# Mutations in a minibinder against a beta-lactamase hydrolase-like protein

The target is the beta-lactamase hydrolase-like protein phosphatase-like domain-containing protein from Alphaproteobacteria, possibly a single domain of it.

Target sequence: MTDFRRVTDDLSVSPQIRVEDVEEAARQGFRTIINNRPDGETPDQPPSREIEAAAQAAGLAYFHIPVTGGPTPQQVETTGKVLADAARPVLAFCRSGTRSIVTWSLCQAASGARPRDELVELGRQAGYDLSGVLGG

Starting 70-residue minibinder: SRRERRRRLRALLARARQDDDFWEFYEDFQEILRYYRQGGDPDDPEFRKRMRRFFAKNPFFYELFLLLIQ

Predicted starting complex, target first:
Amino acid sequence: MTDFRRVTDDLSVSPQIRVEDVEEAARQGFRTIINNRPDGETPDQPPSREIEAAAQAAGLAYFHIPVTGGPTPQQVETTGKVLADAARPVLAFCRSGTRSIVTWSLCQAASGARPRDELVELGRQAGYDLSGVLGG
Amino acid sequence: SRRERRRRLRALLARARQDDDFWEFYEDFQEILRYYRQGGDPDDPEFRKRMRRFFAKNPFFYELFLLLIQ
């Protein structure tokens, strides 16, 4: 079964999804998929191109914004522009969901959309500790 | 005290984000923390083995873990 972890009404994050999970994302009402995982991190990883094809077939928008380690300021800016225009709700994934929620939270903090305390609490409720990125 | 622990956490986080190694291990650290906070069995042998391996290589993350679970 899928492990889509709700962060807000507009965003969920997930560990690596399979190609067949894209249809389930569509059934649950997701309109956009963001893949934050670089291709080739593990041998069993579905390539971005295969998930993109499944997203297109299911009528979902797809963006590949790979993040290695922490997102750069430019990646945060790019992701923020995509999120501003994307059809909602959005499903973002990487290996564990961590890079996806970190990048999103930095977009939120940079735009002032949510205070850092709120972002840490939203992360915690979704199963992630963002205090390491947003605290201090 | 709680105040001292919070101050230590802030100091660790401020220093940690400057460290190239932080991001390399932060994702794995999140999965360990998630298992613990979701009520995973701390006596599960595979979980204990994973914790021991990870924190042996990452003593900074062990101190962070202790501060975060309190």

The site consists largely of target loops, including R95–S96 and the stretch around D129, with neighboring helical residues such as T98, R99 and S131–V133. The binder lays helix 2 across it, with further contacts from helices 1 and 4. All structures and effects here come from a prediction model, and none from binding measurements.

Each variant is made from and compared with the working design, the best one up to that point. Mutations always refer to the binder.

## D28S+R34S

D28S+R34S ranks worse than the starting design. In helix 2, binder D28 forms a salt bridge with target R95, while binder R34 lies against the like-charged target R5. The variant cannot be placed confidently on the target. Losing the bridge may outweigh any relief from repulsion, but the mutations are not separated.

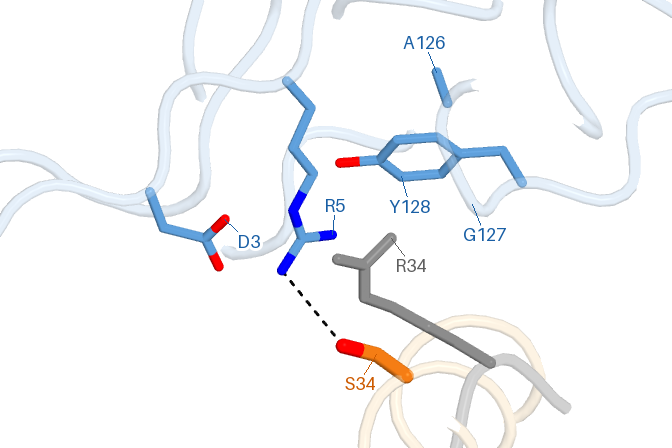
R34S, with the old side chain in gray, the new one in orange and target D3, R5 and A126–Y128 in blue. Only one of the repeated predictions is pictured each time, with dashes for its possible hydrogen bonds; some don't hold up in repeat predictions, and the text doesn't count them.

## Q30L

With Q30L, predicted affinity is lower. This helix 2 glutamine rests against target T98 and D129 and hydrogen-bonds to the D129 backbone. No reliable pose emerges for the variant, but a leucine side chain cannot make that bond, which probably accounts for the loss.

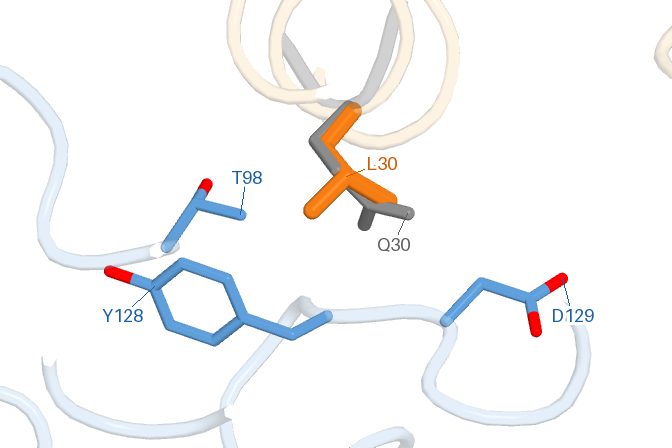
Q30L laid onto the earlier design's pose, beside target T98, Y128 and D129.

## D43N

D43N leaves predicted affinity about the same and is not kept. The position is in a binder loop, where neither aspartate nor asparagine makes a lasting contact with the target, so its charge seems to matter little.

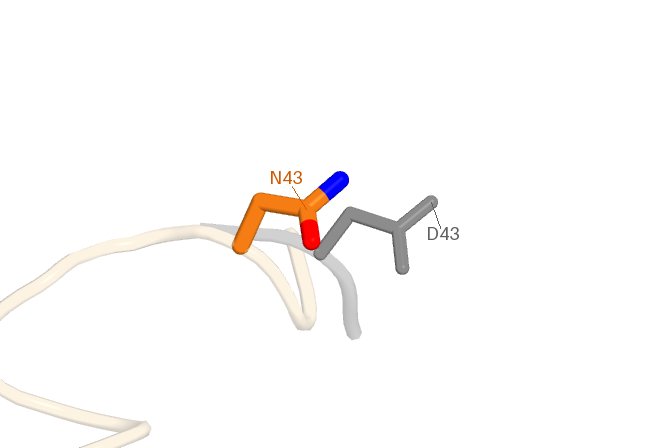
D43N, with the old binder laid onto the new pose and no target residue near enough to draw.

## F22L+L68F

Predicted affinity decreases with F22L+L68F. Binder F22 in helix 2 only grazes target G132, and binder L68 in helix 4 leans on target D129. The variant's binding mode is uncertain. Removing one ring and adding another might disturb the packing of the helices, though either mutation could be responsible.

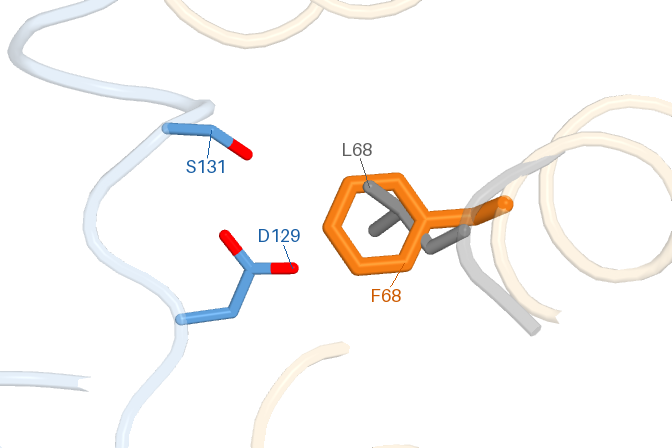
L68F superimposed on the earlier design's pose, near target D129 and S131.

## L13Q+R34T

L13Q+R34T ranks worse. Binder L13 in helix 1 covers target S131 and G132, and binder R34 adjoins target R5. The model offers no dependable contacts for their replacements. A flexible, polar glutamine may cover the glycine surface less well than leucine, but its effect is not isolated.

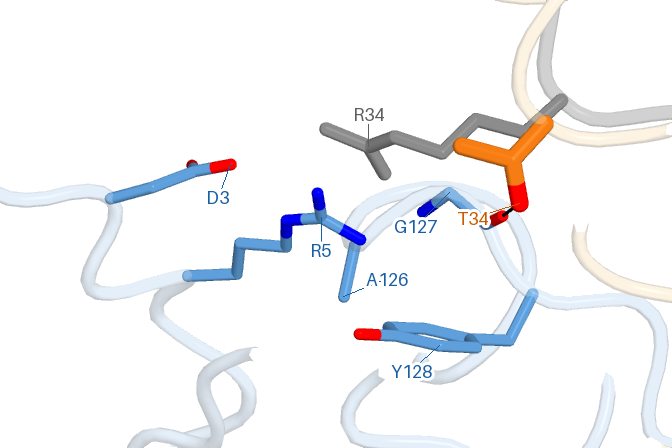
R34T with target D3, R5 and A126–Y128.

## E31K+R37P

For E31K+R37P, predicted affinity is lower. In the working design, binder E31 touches target S96 and binder R37 forms a salt bridge with target D129; the variant has no settled placement. Proline cannot form the bridge and tends to break helices, while lysine brings positive charge toward an arginine-rich surface. Both helix 2 changes are plausible liabilities.

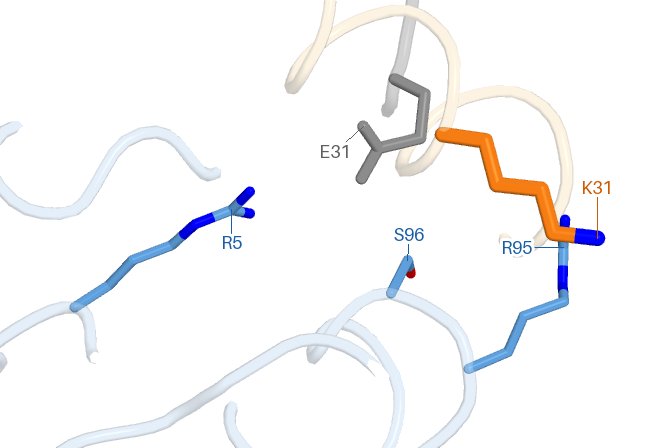
E31K laid onto the earlier design's pose, with target R5, R95 and S96.

## E27Q

E27Q decreases predicted affinity. From helix 2, binder E27 nestles against target R95, S96 and T98, forms salt bridges with R95 and R99, and hydrogen-bonds to the side chain and backbone of S96. Glutamine has nearly the same shape, yet the variant lacks a trustworthy pose, suggesting that this pocket needs the negative charge.

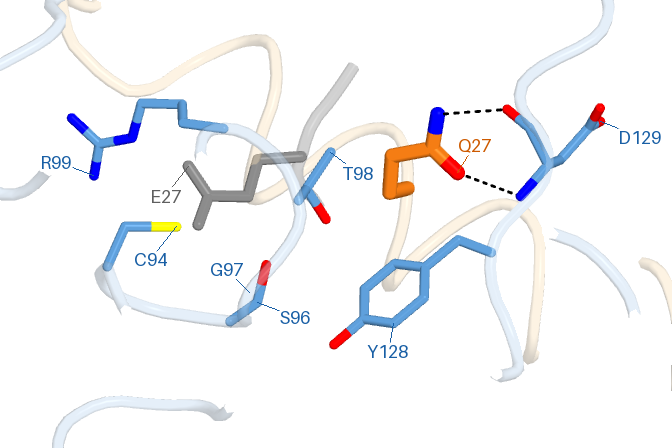
E27Q among target C94, S96, G97, T98, R99, Y128 and D129.

## E27Q+L68V

E27Q+L68V also ranks worse. Besides neutralizing the partner of target R95 and R99, it shortens the helix 4 side chain that reaches target D129. The complex is again poorly defined. Since E27Q is unfavorable alone, this says little about valine.

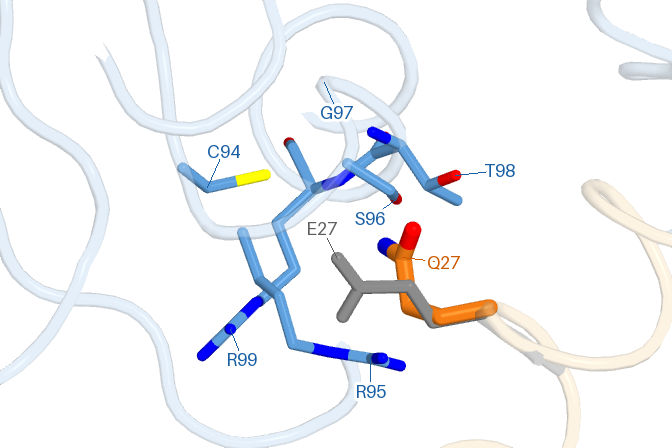
E27Q overlaid on the earlier design's pose, with target C94–R99.

## Y26E

Predicted affinity is lower with Y26E. The helix 2 tyrosine lies against target T98, G132 and V133 and hydrogen-bonds to the backbone of target D129. The new contacts are uncertain, but glutamate presumably sacrifices the ring's packing and puts a negative charge near that aspartate.

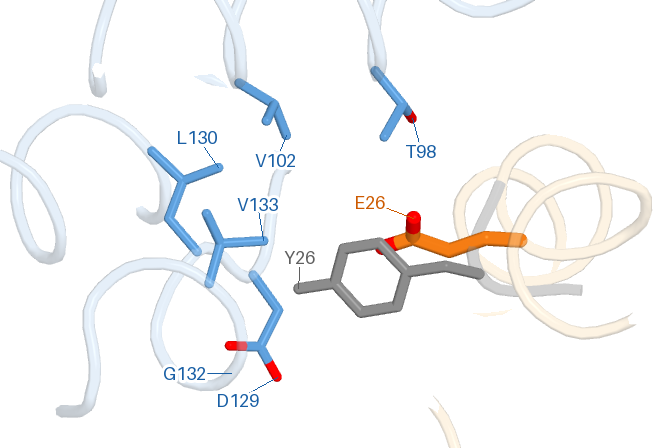
Y26E with target T98, V102, D129, L130, G132 and V133.

## E31K

On its own, E31K ranks worse. The original glutamate sits against target S96, near target R5 and R95, and the lysine variant cannot be positioned reliably. Repulsion from those arginines is a likely cause, and may also have contributed in E31K+R37P.

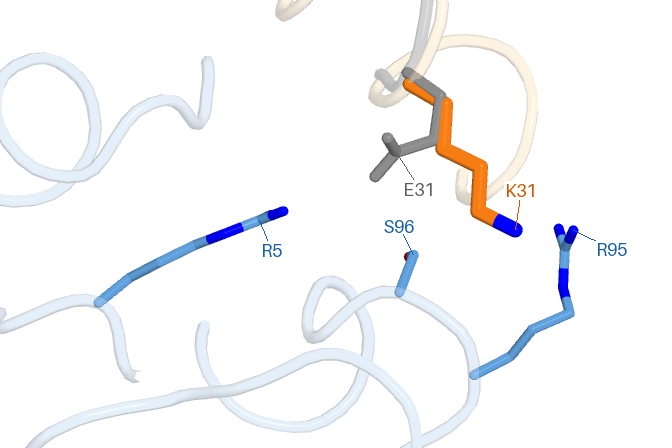
E31K placed on the earlier design's pose, near target R5, R95 and S96.

## E27K

Reversing a charge with E27K decreases predicted affinity. Lysine cannot replace the glutamate's salt bridges to target R95 and R99, and no convincing complex is predicted. Together with E27Q, this points to a need for an acid at binder position 27.

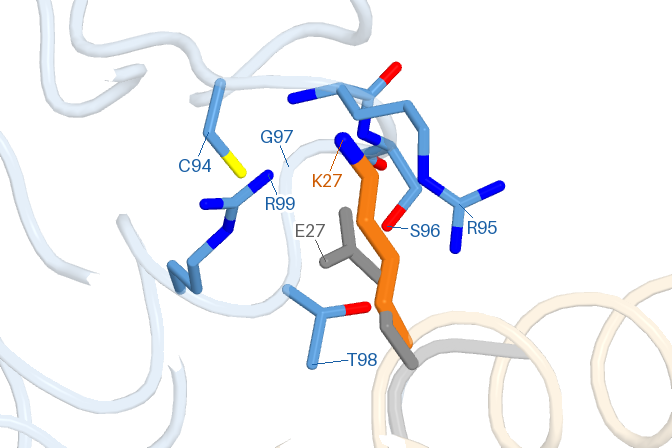
E27K laid onto the earlier design's pose, beside target C94–R99.

## R15L+R34T

R15L+R34T ranks worse, so the starting sequence remains the working design. Binder R15 in helix 1 has no persistent target contact, while binder R34 sits against target R5. The variant's placement is unresolved, and the old contacts do not explain the loss.

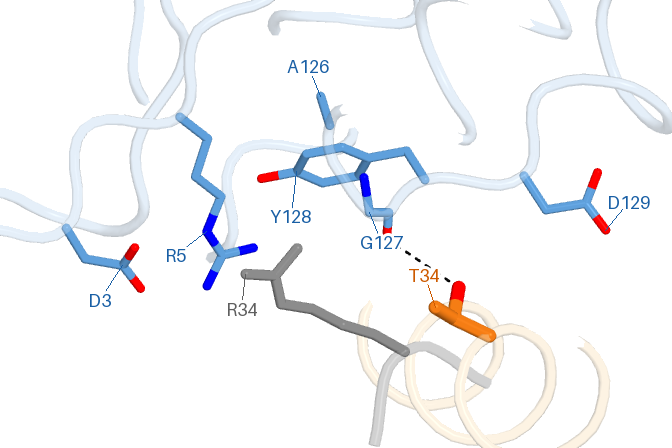
R34T near target D3, R5 and A126–D129.

## L13Y+Q38R

With L13Y+Q38R, predicted affinity is far higher, and the variant becomes the working design. Binder Y13 keeps the leucine's contacts with target S131 and G132 and extends to target D129, which it both touches and hydrogen-bonds. Neither glutamine nor arginine at position 38 of helix 2 engages the target steadily. Elsewhere, binder Q30 gains contact with target Y128, and binder E31 gains a salt bridge to target R5.

Tyrosine's broad ring and polar tip offer a plausible explanation, but without either single mutant the gain belongs to the pair.

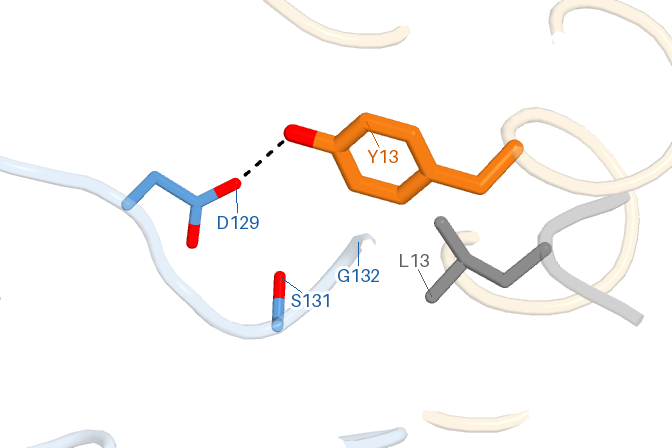
L13Y with target D129, S131 and G132.

## R34Y

R34Y ranks far better and is carried forward. In the working design, binder R34 contacts target R5 and G127 and hydrogen-bonds to the backbone of target A126, at the price of holding like charges together. Tyrosine keeps the contacts with R5 and G127 without the charge, so relief of repulsion probably contributes.

The neighbors adjust as well. Binder R38 takes over the hydrogen bond to target A126, and binder E31 moves its salt bridge from target R5 to target R95.

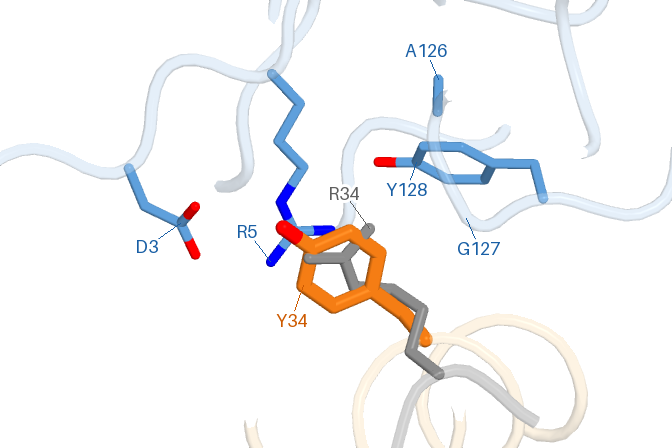
R34Y beside target D3, R5 and A126–Y128.

## Y34T+A56G

Predicted affinity increases with Y34T+A56G, and both mutations enter the working design. Where tyrosine meets target R5 and G127, the smaller threonine fits against target G127 and Y128. Binder position 56, in helix 3, has no stable target contact before or after. Binder R38 gains a salt bridge with target D3, although it also comes against the like-charged target R5.

Threonine may leave room for R38 to reach the acid, though a contribution from A56G cannot be excluded. T34 also appears in the worse-ranking L13Q+R34T and R15L+R34T, so either the partner mutations drive those losses or threonine depends on its surroundings, such as R38.

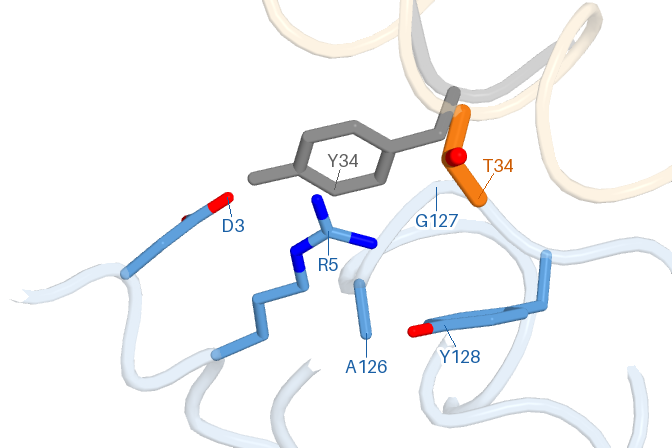
Y34T with target D3, R5 and A126–Y128.

## L9V

L9V ranks about the same and is not adopted. The helix 1 leucine makes no consistent target contact, and valine merely brushes target S131. This peripheral position appears to accept either hydrophobic side chain.

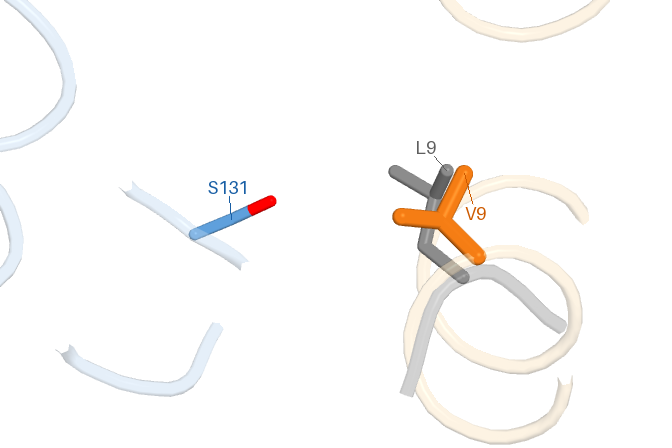
L9V near target S131.

## R17E

R17E makes predicted affinity far lower. The helix 1 arginine hydrogen-bonds to the backbone of target G132, whereas glutamate hardly reaches that residue. Binder Y13 also loses its contact with target S131, and a new salt bridge between binder R6 and target D117 does not compensate. Glutamate cannot donate a hydrogen bond to a backbone carbonyl, so the mutation probably removes a tether that positions helix 1.

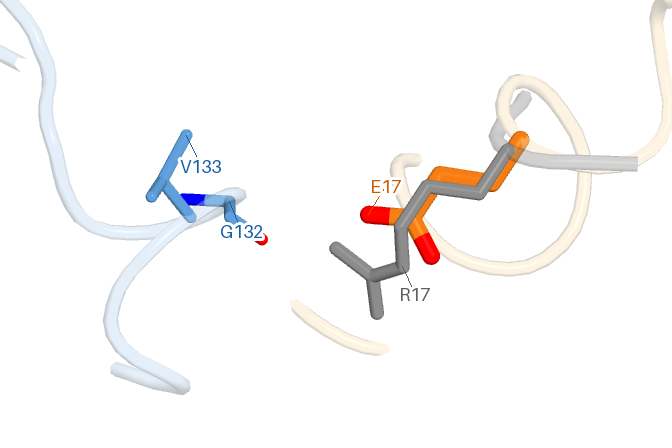
R17E beside target G132 and V133.

## E24D+D28N

E24D+D28N ranks worse and is dropped. In helix 2, neither acid at position 24 holds a contact with the target, while asparagine at 28 turns the salt bridge with target R95 into a hydrogen bond. The lost charge pairing is the likelier cause and agrees with D28S+R34S, although D28 is never mutated alone.

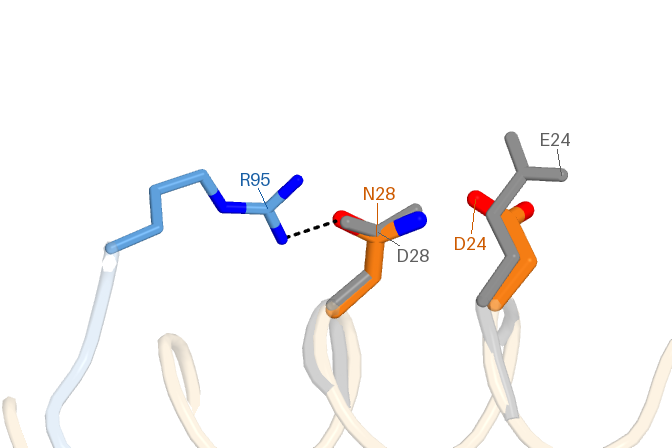
D28N and E24D with target R95.

## Final design: L13Y+R34T+Q38R+A56G

The best design comes from L13Y+Q38R, then R34Y, then Y34T+A56G. It ranks far better than the start, and its interface is predicted with confidence.

Final sequence: SRRERRRRLRALYARARQDDDFWEFYEDFQEILTYYRRGGDPDDPEFRKRMRRFFGKNPFFYELFLLLIQ

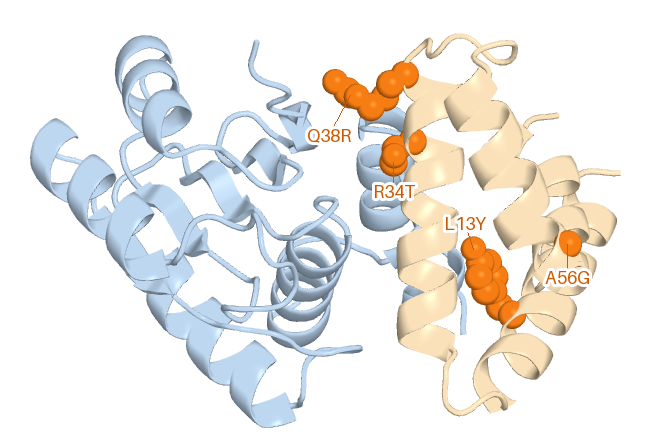
The whole final complex, with the target in pale blue, the binder in pale orange and side chains that differ from the start as orange spheres.

## What this target wants from a binder

The predictions favor an acidic patch on helix 2 facing target R95, S96 and R99. Binder E27 is its center, with D28 and E31 also pairing with target R95. Alongside it, they favor side chains that both pack and donate hydrogen bonds around target D129: binder Y26 and Q30 to its backbone, and Y13 to its side chain. Binder R17 supplies a long donor to the backbone of target G132.

Near target R5 and G127, the better-ranking designs have an uncharged tyrosine or threonine at binder position 34, together with R38, which reaches the target A126 backbone and, in the final design, target D3. Binder W23 covers target G69, G70, V102 and V133, binder L33 and L68 flank target D129, and binder R37 bonds to the target Y128 backbone, although none of these is tested individually.

The changes to avoid, according to the predictions, are neutralizing or reversing the acidic patch, placing glutamate at binder position 17 or 26, and trading the hydrogen bond of Q30 for a purely hydrophobic side chain. Proline within helix 2 is probably also unfavorable.